User: The target is a bacterial TfoX C-terminal domain-containing protein.

Target sequence: MKQNRKLIELRNIGKKIAVRLNEVGIFSENELRVIGPAEAHRMIKKKYANEVLPVCYYLYSFEGALKDKHWNEIDENRKRELRNQIS

Starting nanobody, numbered sequentially along the chain: QVQLQESGGGLVQAGGSLRLSCAASGSLGLIFITGWYRQAPGKQRELLASINLFGSTQYADSVKDRFTISRDNAKNTVYLQINSLKPEDTAVYYCNSLVLYSSRRAEEYWGQGTQVTVSS

A model of the two together, with the target as the first chain:
Amino acid sequence: MKQNRKLIELRNIGKKIAVRLNEVGIFSENELRVIGPAEAHRMIKKKYANEVLPVCYYLYSFEGALKDKHWNEIDENRKRELRNQIS
Amino acid sequence: QVQLQESGGGLVQAGGSLRLSCAASGSLGLIFITGWYRQAPGKQRELLASINLFGSTQYADSVKDRFTISRDNAKNTVYLQINSLKPEDTAVYYCNSLVLYSSRRAEEYWGQGTQVTVSS
């Protein structure tokens, strides 16, 4: 059984991003895992529609957080899959 | 398809209370988050409170001292207790749910709303 971590304990998730995840109802690793990286990105983008949300700080960071990888270490095929999920 | 039905609105004196209900029915996926909103005439719809599938809640600063959101999973119903009502709380109150399906795609659903009118 995996222990549920706080958002700030996850790789790639800093204070600013954690606050934005909180604003869309995501408070821990469990919520992020249930909703997934793509929908988490979309939920934040809907709230911050006038901002550019760089995929490296959101979409890829959420994926990396769930896999304990730095966002830059996600392979290119997976990055492409993730981008397709938010288009 | 999910249907959301609000109820519990009505006319109440200032200082009074109401309990609003948002009942979900239909082909339910995983309800990730349900929120209560309101919209007064001539104003933008505003988020008041939300509750997610793990029971975590959020409140708008303007109402966090007076409103309480809760959930009854057995009835697929989310409640909003609205206390110490003021004339400026007069609005149509809506519920909204984000439902996650097996495809990892989320669908948003809105209720038709319930009128709350607060007399001075």
């Amino acid at each position: 059984m995996k222990q549920n971590r706080k958002l700030i304990e996850l790789r790639n998730i800093g204070k600013k991003i954690a606050v934005r995840l909180n604003e869309v109802g995501i408070f821990s690793e469990n919520e992020l895992r249930v909703i997934g990286p793509a929908e988490a990105h979309r939920m934040i983008k809907k709230k911050y529609a006038n901002e550019v949300l760089p995929v490296c700080y959101y979409l890829y960071s959420f994926e990396g957080a769930l896999k304990d990888k730095h966002w830059n270490e996600i392979d290119e095929n997976r990055k492409r899959e993730l981008r397709n999920q938010i288009s | 398809q999910v249907q959301l039905q609000e109820s519990g609105g009505g006319l109440v004196q200032a200082g009074g209370s109401l309990r609003l209900s948002c009942a979900a029915s239909g082909s339910l996926g995983l309800i990730f988050i349900t929120g209560w909103y309101r919209q007064a005439p001539g104003k933008q719809r505003e988020l008041l409170a939300s509750i997610n599938l793990f029971g975590s809640t959020q409140y708008a600063d303007s109402v966090k001292d007076r409103f309480t959101i809760s959930r009854d999973n057995a009835k697929n119903t989310v409640y909003l207790q609205i206390n110490s009502l003021k004339p400026e709380d007069t609005a149509v109150y809506y519920c909204n749910s984000l439902v996650l399906y097996s495809s990892r795609r989320a669908e948003e659903y809105w209720g038709q709303g319930t009128q709350v009118t607060v007399s001075s």

Reply: All structures and outcomes here come from a prediction model rather than measurement, and real binding may differ.

User: What does L98V do in the binder's CDR3?

Reply: It ranks lower, so the starting design remains the reference. L98 rests against M43 in a target helix, whereas valine makes no lasting contact. Although also hydrophobic, it is probably too short to reach.

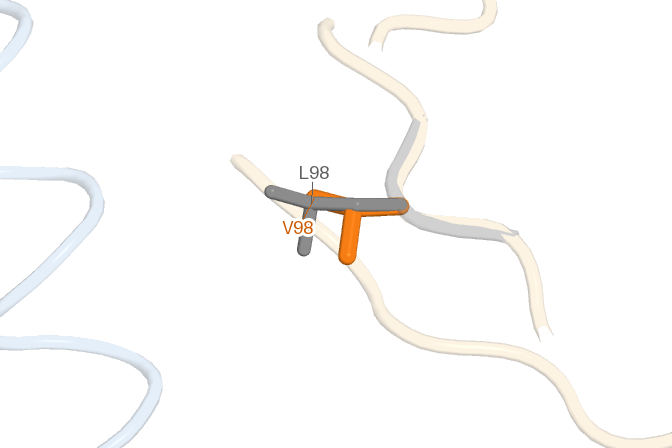
L98V, with the old binder overlaid on the new pose and no target residue near enough to draw; close-ups show old side chains in gray, new ones in orange and target residues in blue. Here and below, any dashes link polar atoms that lie close in one sampled model; the text follows the consensus of the predictions, so the two can differ.

User: How about I33L in CDR1 with S56T in CDR2?

Reply: The pair ranks higher and becomes the reference. I33 only grazes the target's V24 and G25, while leucine, which branches farther from the backbone, settles against both. T56 keeps serine's contact with target F27 and adds a hydrogen bond to target E31. Either edit could be responsible.

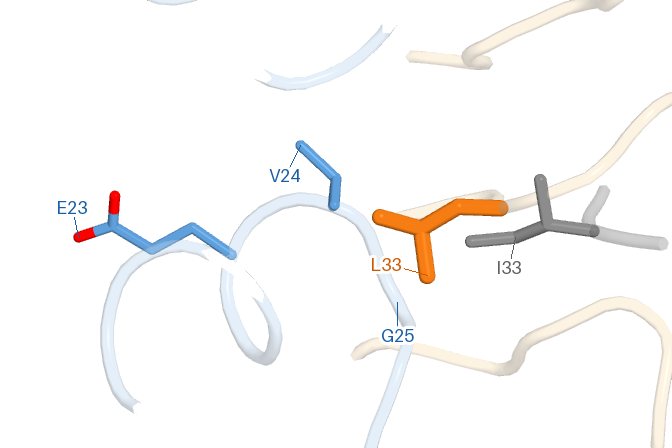
I33L beside target E23, V24 and G25.

User: Next is R104H, in CDR3.

Reply: This is expected to hurt badly, and R104 stays. The arginine lies against target R42 and forms a backbone hydrogen bond with it. Histidine bonds to target Q85 instead, and the pose shifts, pulling the binder's F32 and L33 off target V24. That wider disturbance may explain the drop.

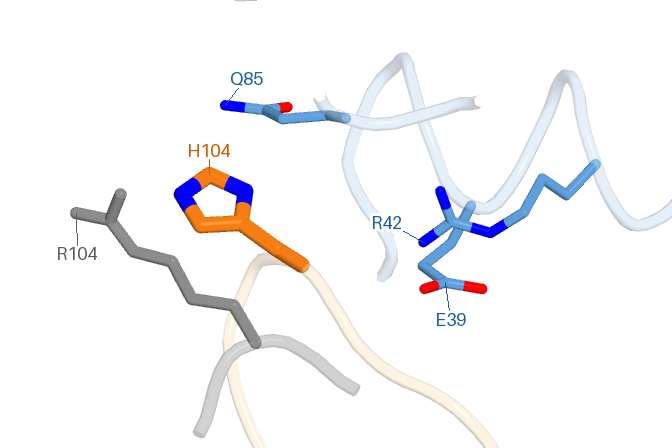
R104H with target E39, R42 and Q85, the old binder overlaid on the new pose.

User: And L33I together with T56N?

Reply: They rank far lower and are dropped. Isoleucine loses target V24 and just brushes G25. N56 keeps the hydrogen bond to target E31 but leaves F27, and the pose moves. Both edits give up nonpolar contact, a plausible cause, though their shares cannot be separated.

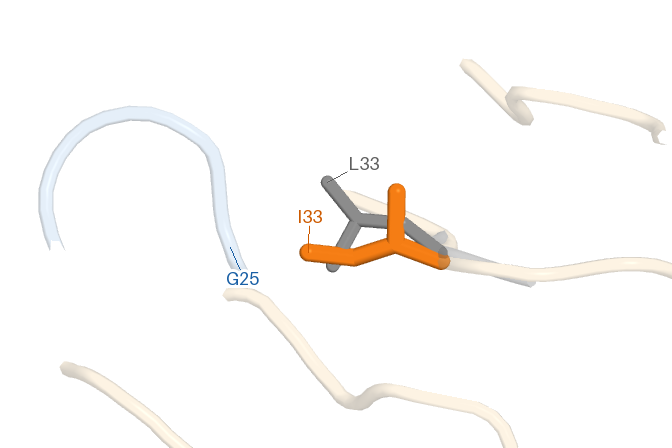
L33I near target G25, the old binder overlaid on the new pose.

User: What happens with F32W in CDR1 and A106T in CDR3?

Reply: The design ranks higher, making it the new reference. F32 sits among the target's V24, G25, I26, I35 and M43. Tryptophan gives up M43 but reaches E31 and V34, and it hydrogen-bonds to the V24 backbone, as its ring NH allows.

At 106, alanine touches target M43 and has a backbone hydrogen bond with K46. Threonine keeps M43 and engages target E39 instead of K46, hydrogen-bonding through both backbone and side chain. Each edit combines packing with polar bonding, so neither gets sole credit.

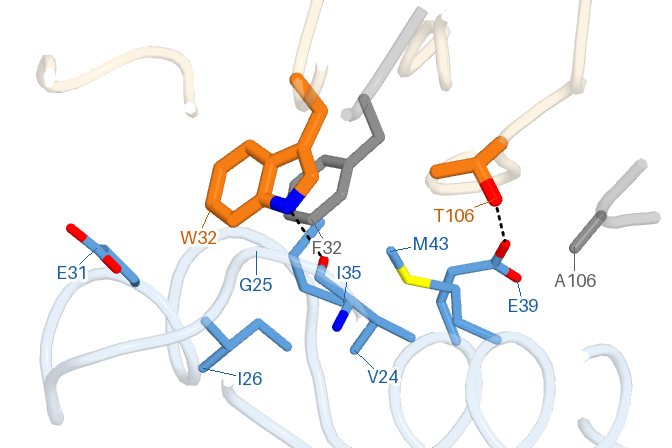
F32W and A106T with target V24, G25, I26, E31, I35, E39 and M43.

User: What about N52A in CDR2 plus T106L?

Reply: The ranking holds about level, and the reference is unchanged. Alanine still touches target F27 but loses N52's hydrogen bonds to E31 and the G25 backbone. Leucine gives up threonine's side-chain bond to target E39, yet lies against I35, E39 and M43, with backbone bonds to E39 and R42. The extra packing may offset the losses, or those bonds may matter little.

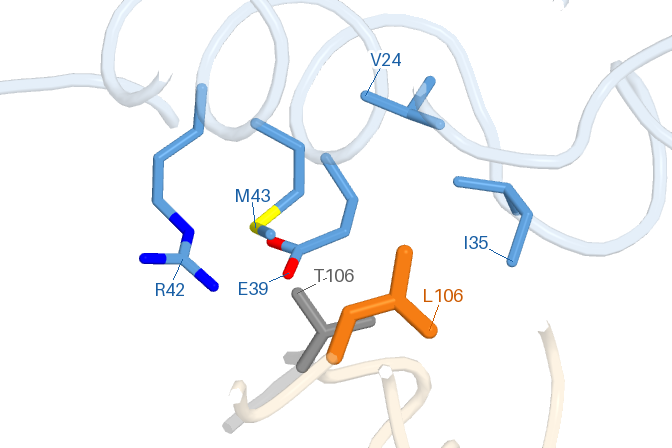
T106L among target V24, I35, E39, R42 and M43.

User: What if R104G removes that side chain altogether?

Reply: It is expected to help, and G104 joins the reference. By now R104 hydrogen-bonds to the backbone of target R33, whereas glycine merely skims E39, so the contacts do not explain the gain. Glycine's flexibility might let CDR3 settle more comfortably.

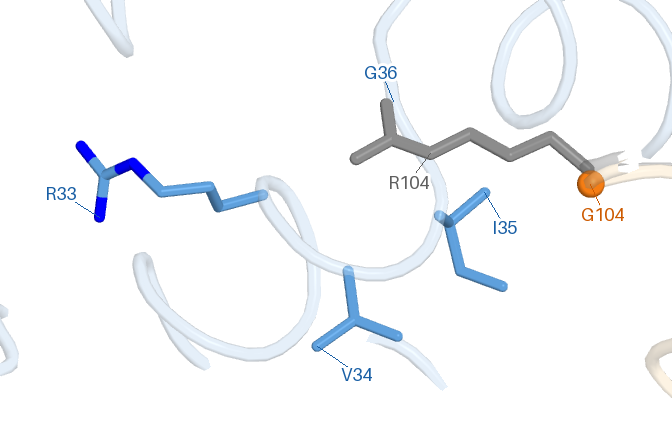
R104G near target R33, V34, I35 and G36.

User: How does L33E fare?

Reply: It ranks lower, so leucine is kept. Glutamate stays against target G25 and hydrogen-bonds to its backbone, but loses V24. The new bond apparently cannot repay the lost hydrophobic contact and the cost of putting a charge there.

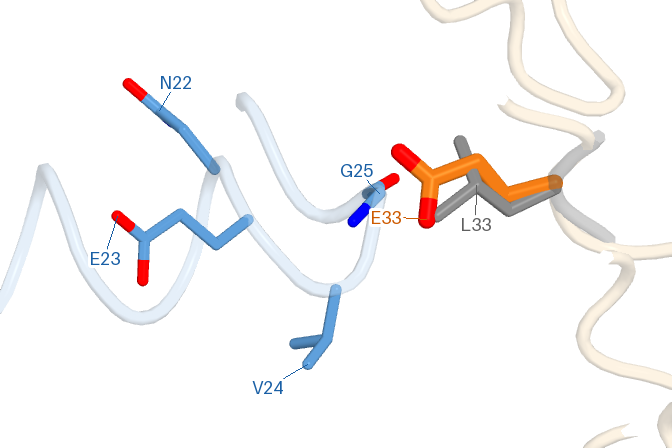
L33E beside target N22, E23, V24 and G25.

User: And T106R?

Reply: The design falls far lower, and T106 stays. Arginine forms a salt bridge with target E39, but threonine's hydrogen bonds and its contact with M43 disappear. The binder's W32 also comes away from target G25, E31 and V34. A long, charged side chain seems to fit poorly here, even with an opposite charge to pair with.

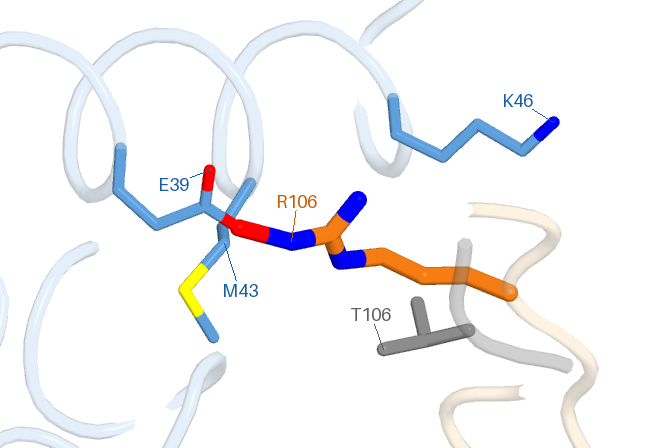
T106R with target E39, M43 and K46, the old binder overlaid on the new pose.

User: What does F54R do in CDR2?

Reply: It leaves the ranking about where it is and is not adopted. F54 leans on target E31, and arginine does the same while adding a salt bridge. That pairing may gain little over the contacts both charges would otherwise make with water.

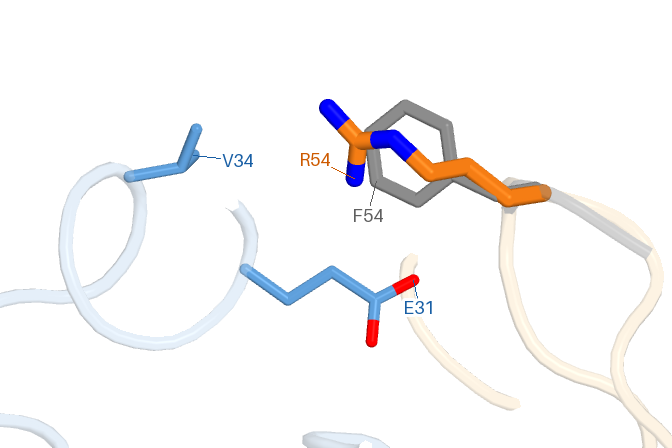
F54R next to target E31 and V34.

User: And T56D, nearby?

Reply: This round is about even, so T56 remains. Threonine, which by now has lost its bond to target E31, rests on F27. Aspartate preserves that contact while bringing a negative charge close to E31. The position appears to tolerate the repulsion.

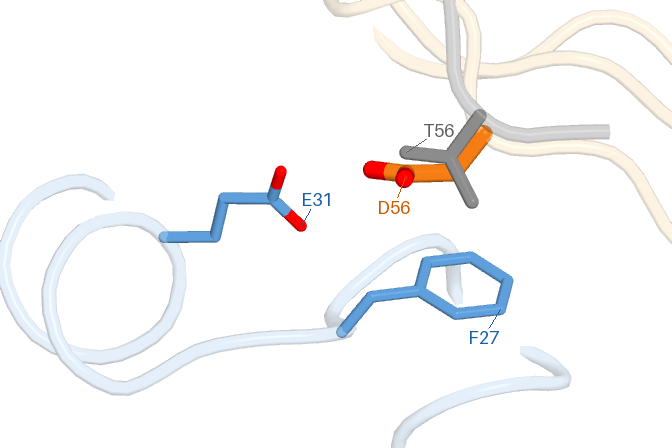
T56D next to target F27 and E31.

User: Suppose W32F is combined with L98F.

Reply: Together they rank far lower, and neither is kept. F32 touches target I26 and M43 but loses E31, V34 and the hydrogen bond to the V24 backbone. L98 has only glancing contact with target V24 and M43, while F98 presses against M43 and K47. The binder's Y37, N96 and E108 gain polar contacts with K47 too, but its L100 leaves target I35. This round alone cannot assign the blame.

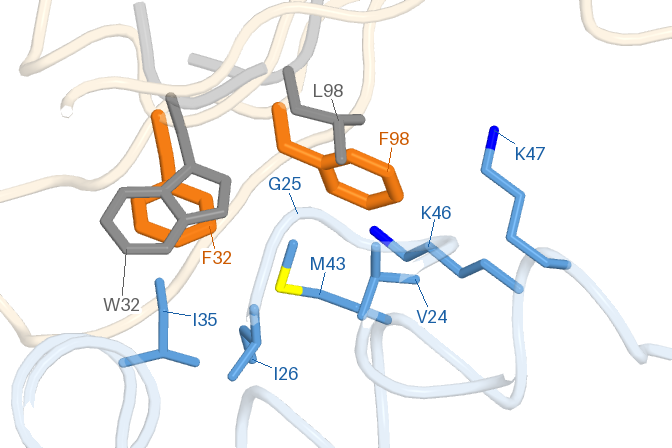
W32F and L98F with target V24, G25, I26, I35, M43, K46 and K47.

User: What about W32F with L28S, both in CDR1?

Reply: This combination also ranks far lower and is discarded. Neither leucine nor serine at 28 makes lasting contact with the target. F32 again loses target V34 and the bond to the V24 backbone, which its ring cannot donate. That makes the loss of tryptophan the likelier cause.

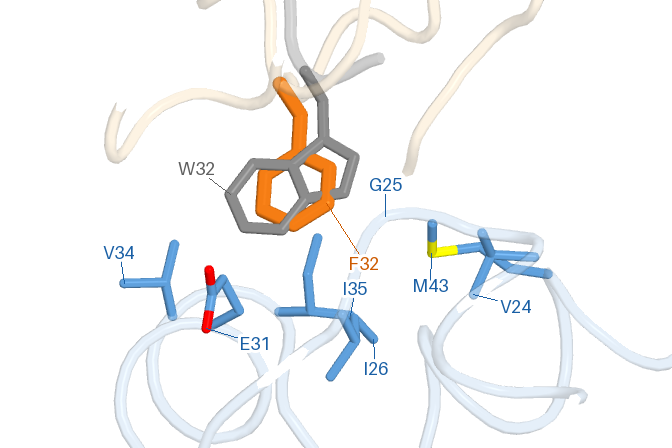
W32F among target V24, G25, I26, E31, V34, I35 and M43.

User: How does L98I compare?

Reply: It ranks about the same, so L98 stays. Isoleucine makes fuller contact with target M43, and the binder's E108 gains a salt bridge to target K47, without evident benefit. Given the earlier valine result, a leucine-sized side chain seems sufficient here.

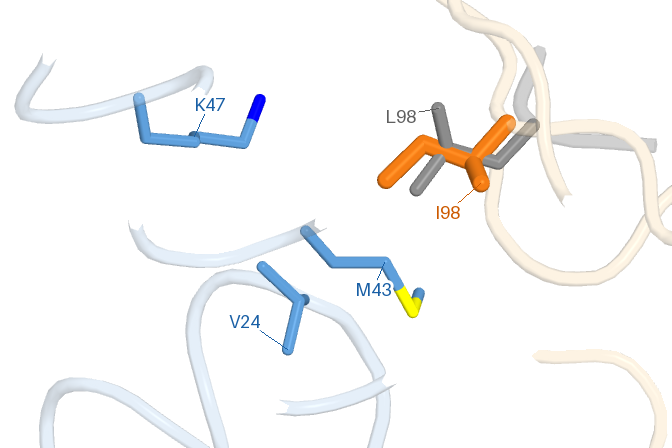
L98I near target V24, M43 and K47.

User: Next are Q58H in CDR2 and R105Y in CDR3.

Reply: The pair is expected to hurt and is not carried forward. Histidine touches target F27 just as glutamine does. R105 forms a salt bridge with target E39 while lying against R42, despite their like charges. Tyrosine keeps the R42 contact but loses the bridge. That is the more obvious suspect, although the histidine may contribute.

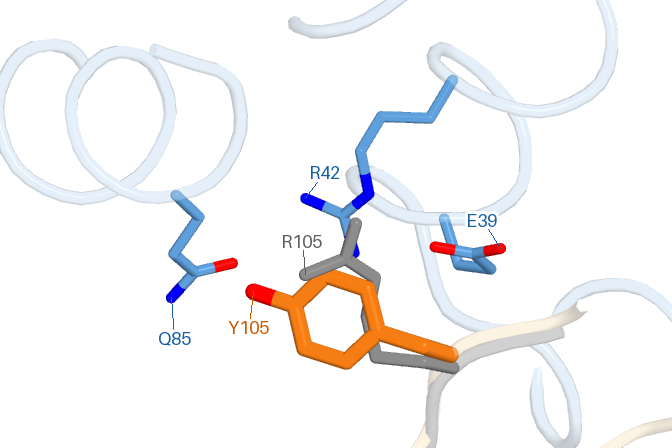
R105Y with target E39, R42 and Q85.

User: And L28S with Q58R?

Reply: There is no real change, and the reference stands. Position 28 remains clear of the target, while R58 keeps target F27 and extends to N22. Since L28S is tolerated here, W32F looks still more likely to explain the drop when those two are paired.

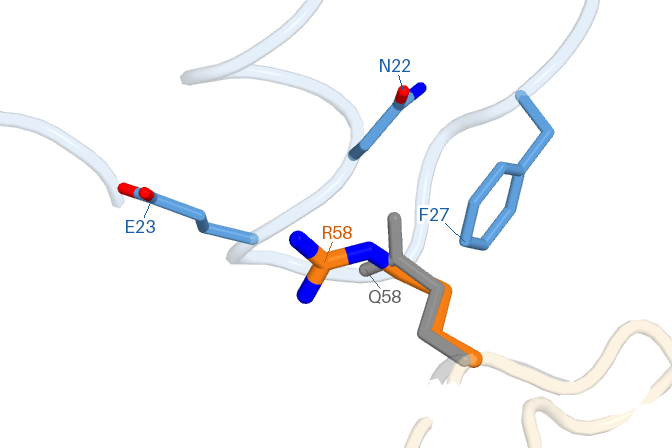
Q58R beside target N22, E23 and F27.

User: What do N52D and G104S do together?

Reply: They rank far lower, so N52 and G104 stay. Aspartate still touches target F27, but loses the hydrogen bonds to E31 and the G25 backbone and places a negative charge beside E31. Alanine loses those bonds too in a design that holds level, so repulsion is a likelier culprit than the missing bonds.

Serine may also matter. Where glycine only skims target E39, S104 forms a backbone hydrogen bond with R42. Meanwhile, the binder's L100 loses target I35 and its R105 loses the bridge to E39.

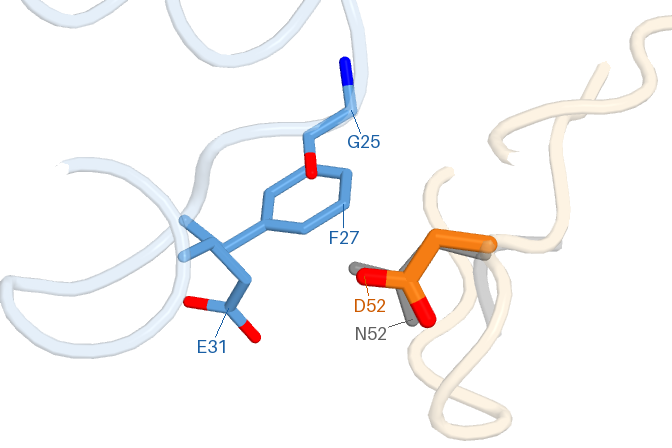
N52D near target G25, F27 and E31.

User: What about L100S in CDR3?

Reply: A large drop in rank follows, and leucine is retained. L100 covers target I35, whereas the small, polar serine hydrogen-bonds to E39 instead. The binder's R105 loses its bridge to E39, and its W32 slips off target E31 and V34. The hydrophobic contact with I35 probably helps hold these other residues in place.

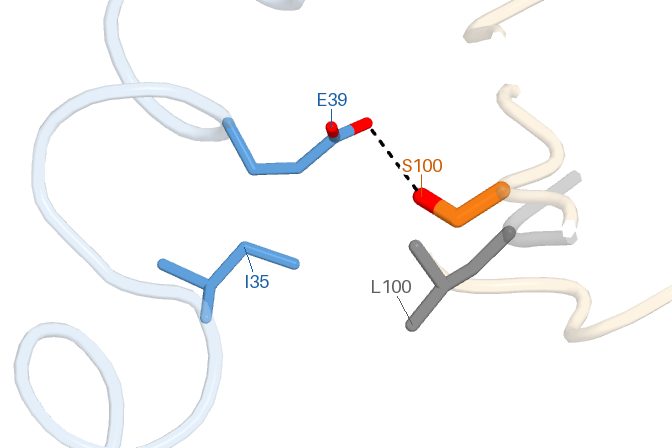
L100S with target I35 and E39, the old binder overlaid on the new pose.

User: And T106D?

Reply: It is expected to hurt severely, so T106 stays. Aspartate gains a salt bridge and a backbone hydrogen bond with target K46, but loses M43 and replaces threonine's bonds to E39 with a like-charge encounter. The binder's W32 and L100 lose contacts as well. With arginine also ranking far lower and leucine tolerated alongside N52A, this spot appears to prefer an uncharged residue that can rest on E39 and M43.

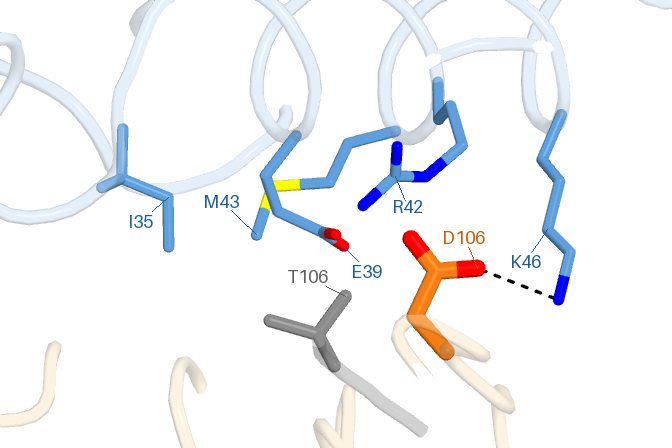
T106D among target I35, E39, R42, M43 and K46.

User: Which design is best overall, and what does this target want from a binder?

Reply: The best is the reference carrying F32W, I33L, S56T, R104G and A106T. It ranks far higher than the start, and its interface is predicted with confidence.

Its sequence: QVQLQESGGGLVQAGGSLRLSCAASGSLGLIWLTGWYRQAPGKQRELLASINLFGTTQYADSVKDRFTISRDNAKNTVYLQINSLKPEDTAVYYCNSLVLYSSGRTEEYWGQGTQVTVSS

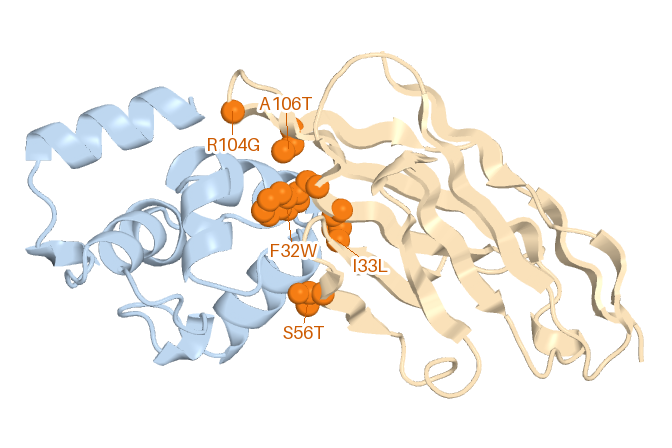
The whole final complex, with the target in pale blue, the binder in pale orange and side chains that differ from the start as orange spheres.

The predictions favor hydrophobic coverage of the target's V24, G25, V34 and I35, supported by well-placed hydrogen bonds. In the binder, that means tryptophan at 32, which both fills the patch and bonds to the target's V24 backbone, leucine at 33 against V24 and G25, and leucine at 100 over I35.

Around target E39 and M43, they favor an uncharged residue such as threonine at binder position 106, probably arginine at 105 for its salt bridge, and glycine at 104. Leucine or isoleucine suits 98. In CDR2, N52 bonds to target E31 and the G25 backbone, though it may be replaceable. Positions 54, 56 and 58, facing target E31 and F27, tolerate some substitutions without clear gain.

The predictions argue against phenylalanine at binder position 32, glutamate at 33, valine at 98, serine at 100, histidine at 104, either charge at 106 and possibly aspartate at 52. On this target, a new salt bridge or hydrogen bond is not expected to make up for losing the central hydrophobic contacts.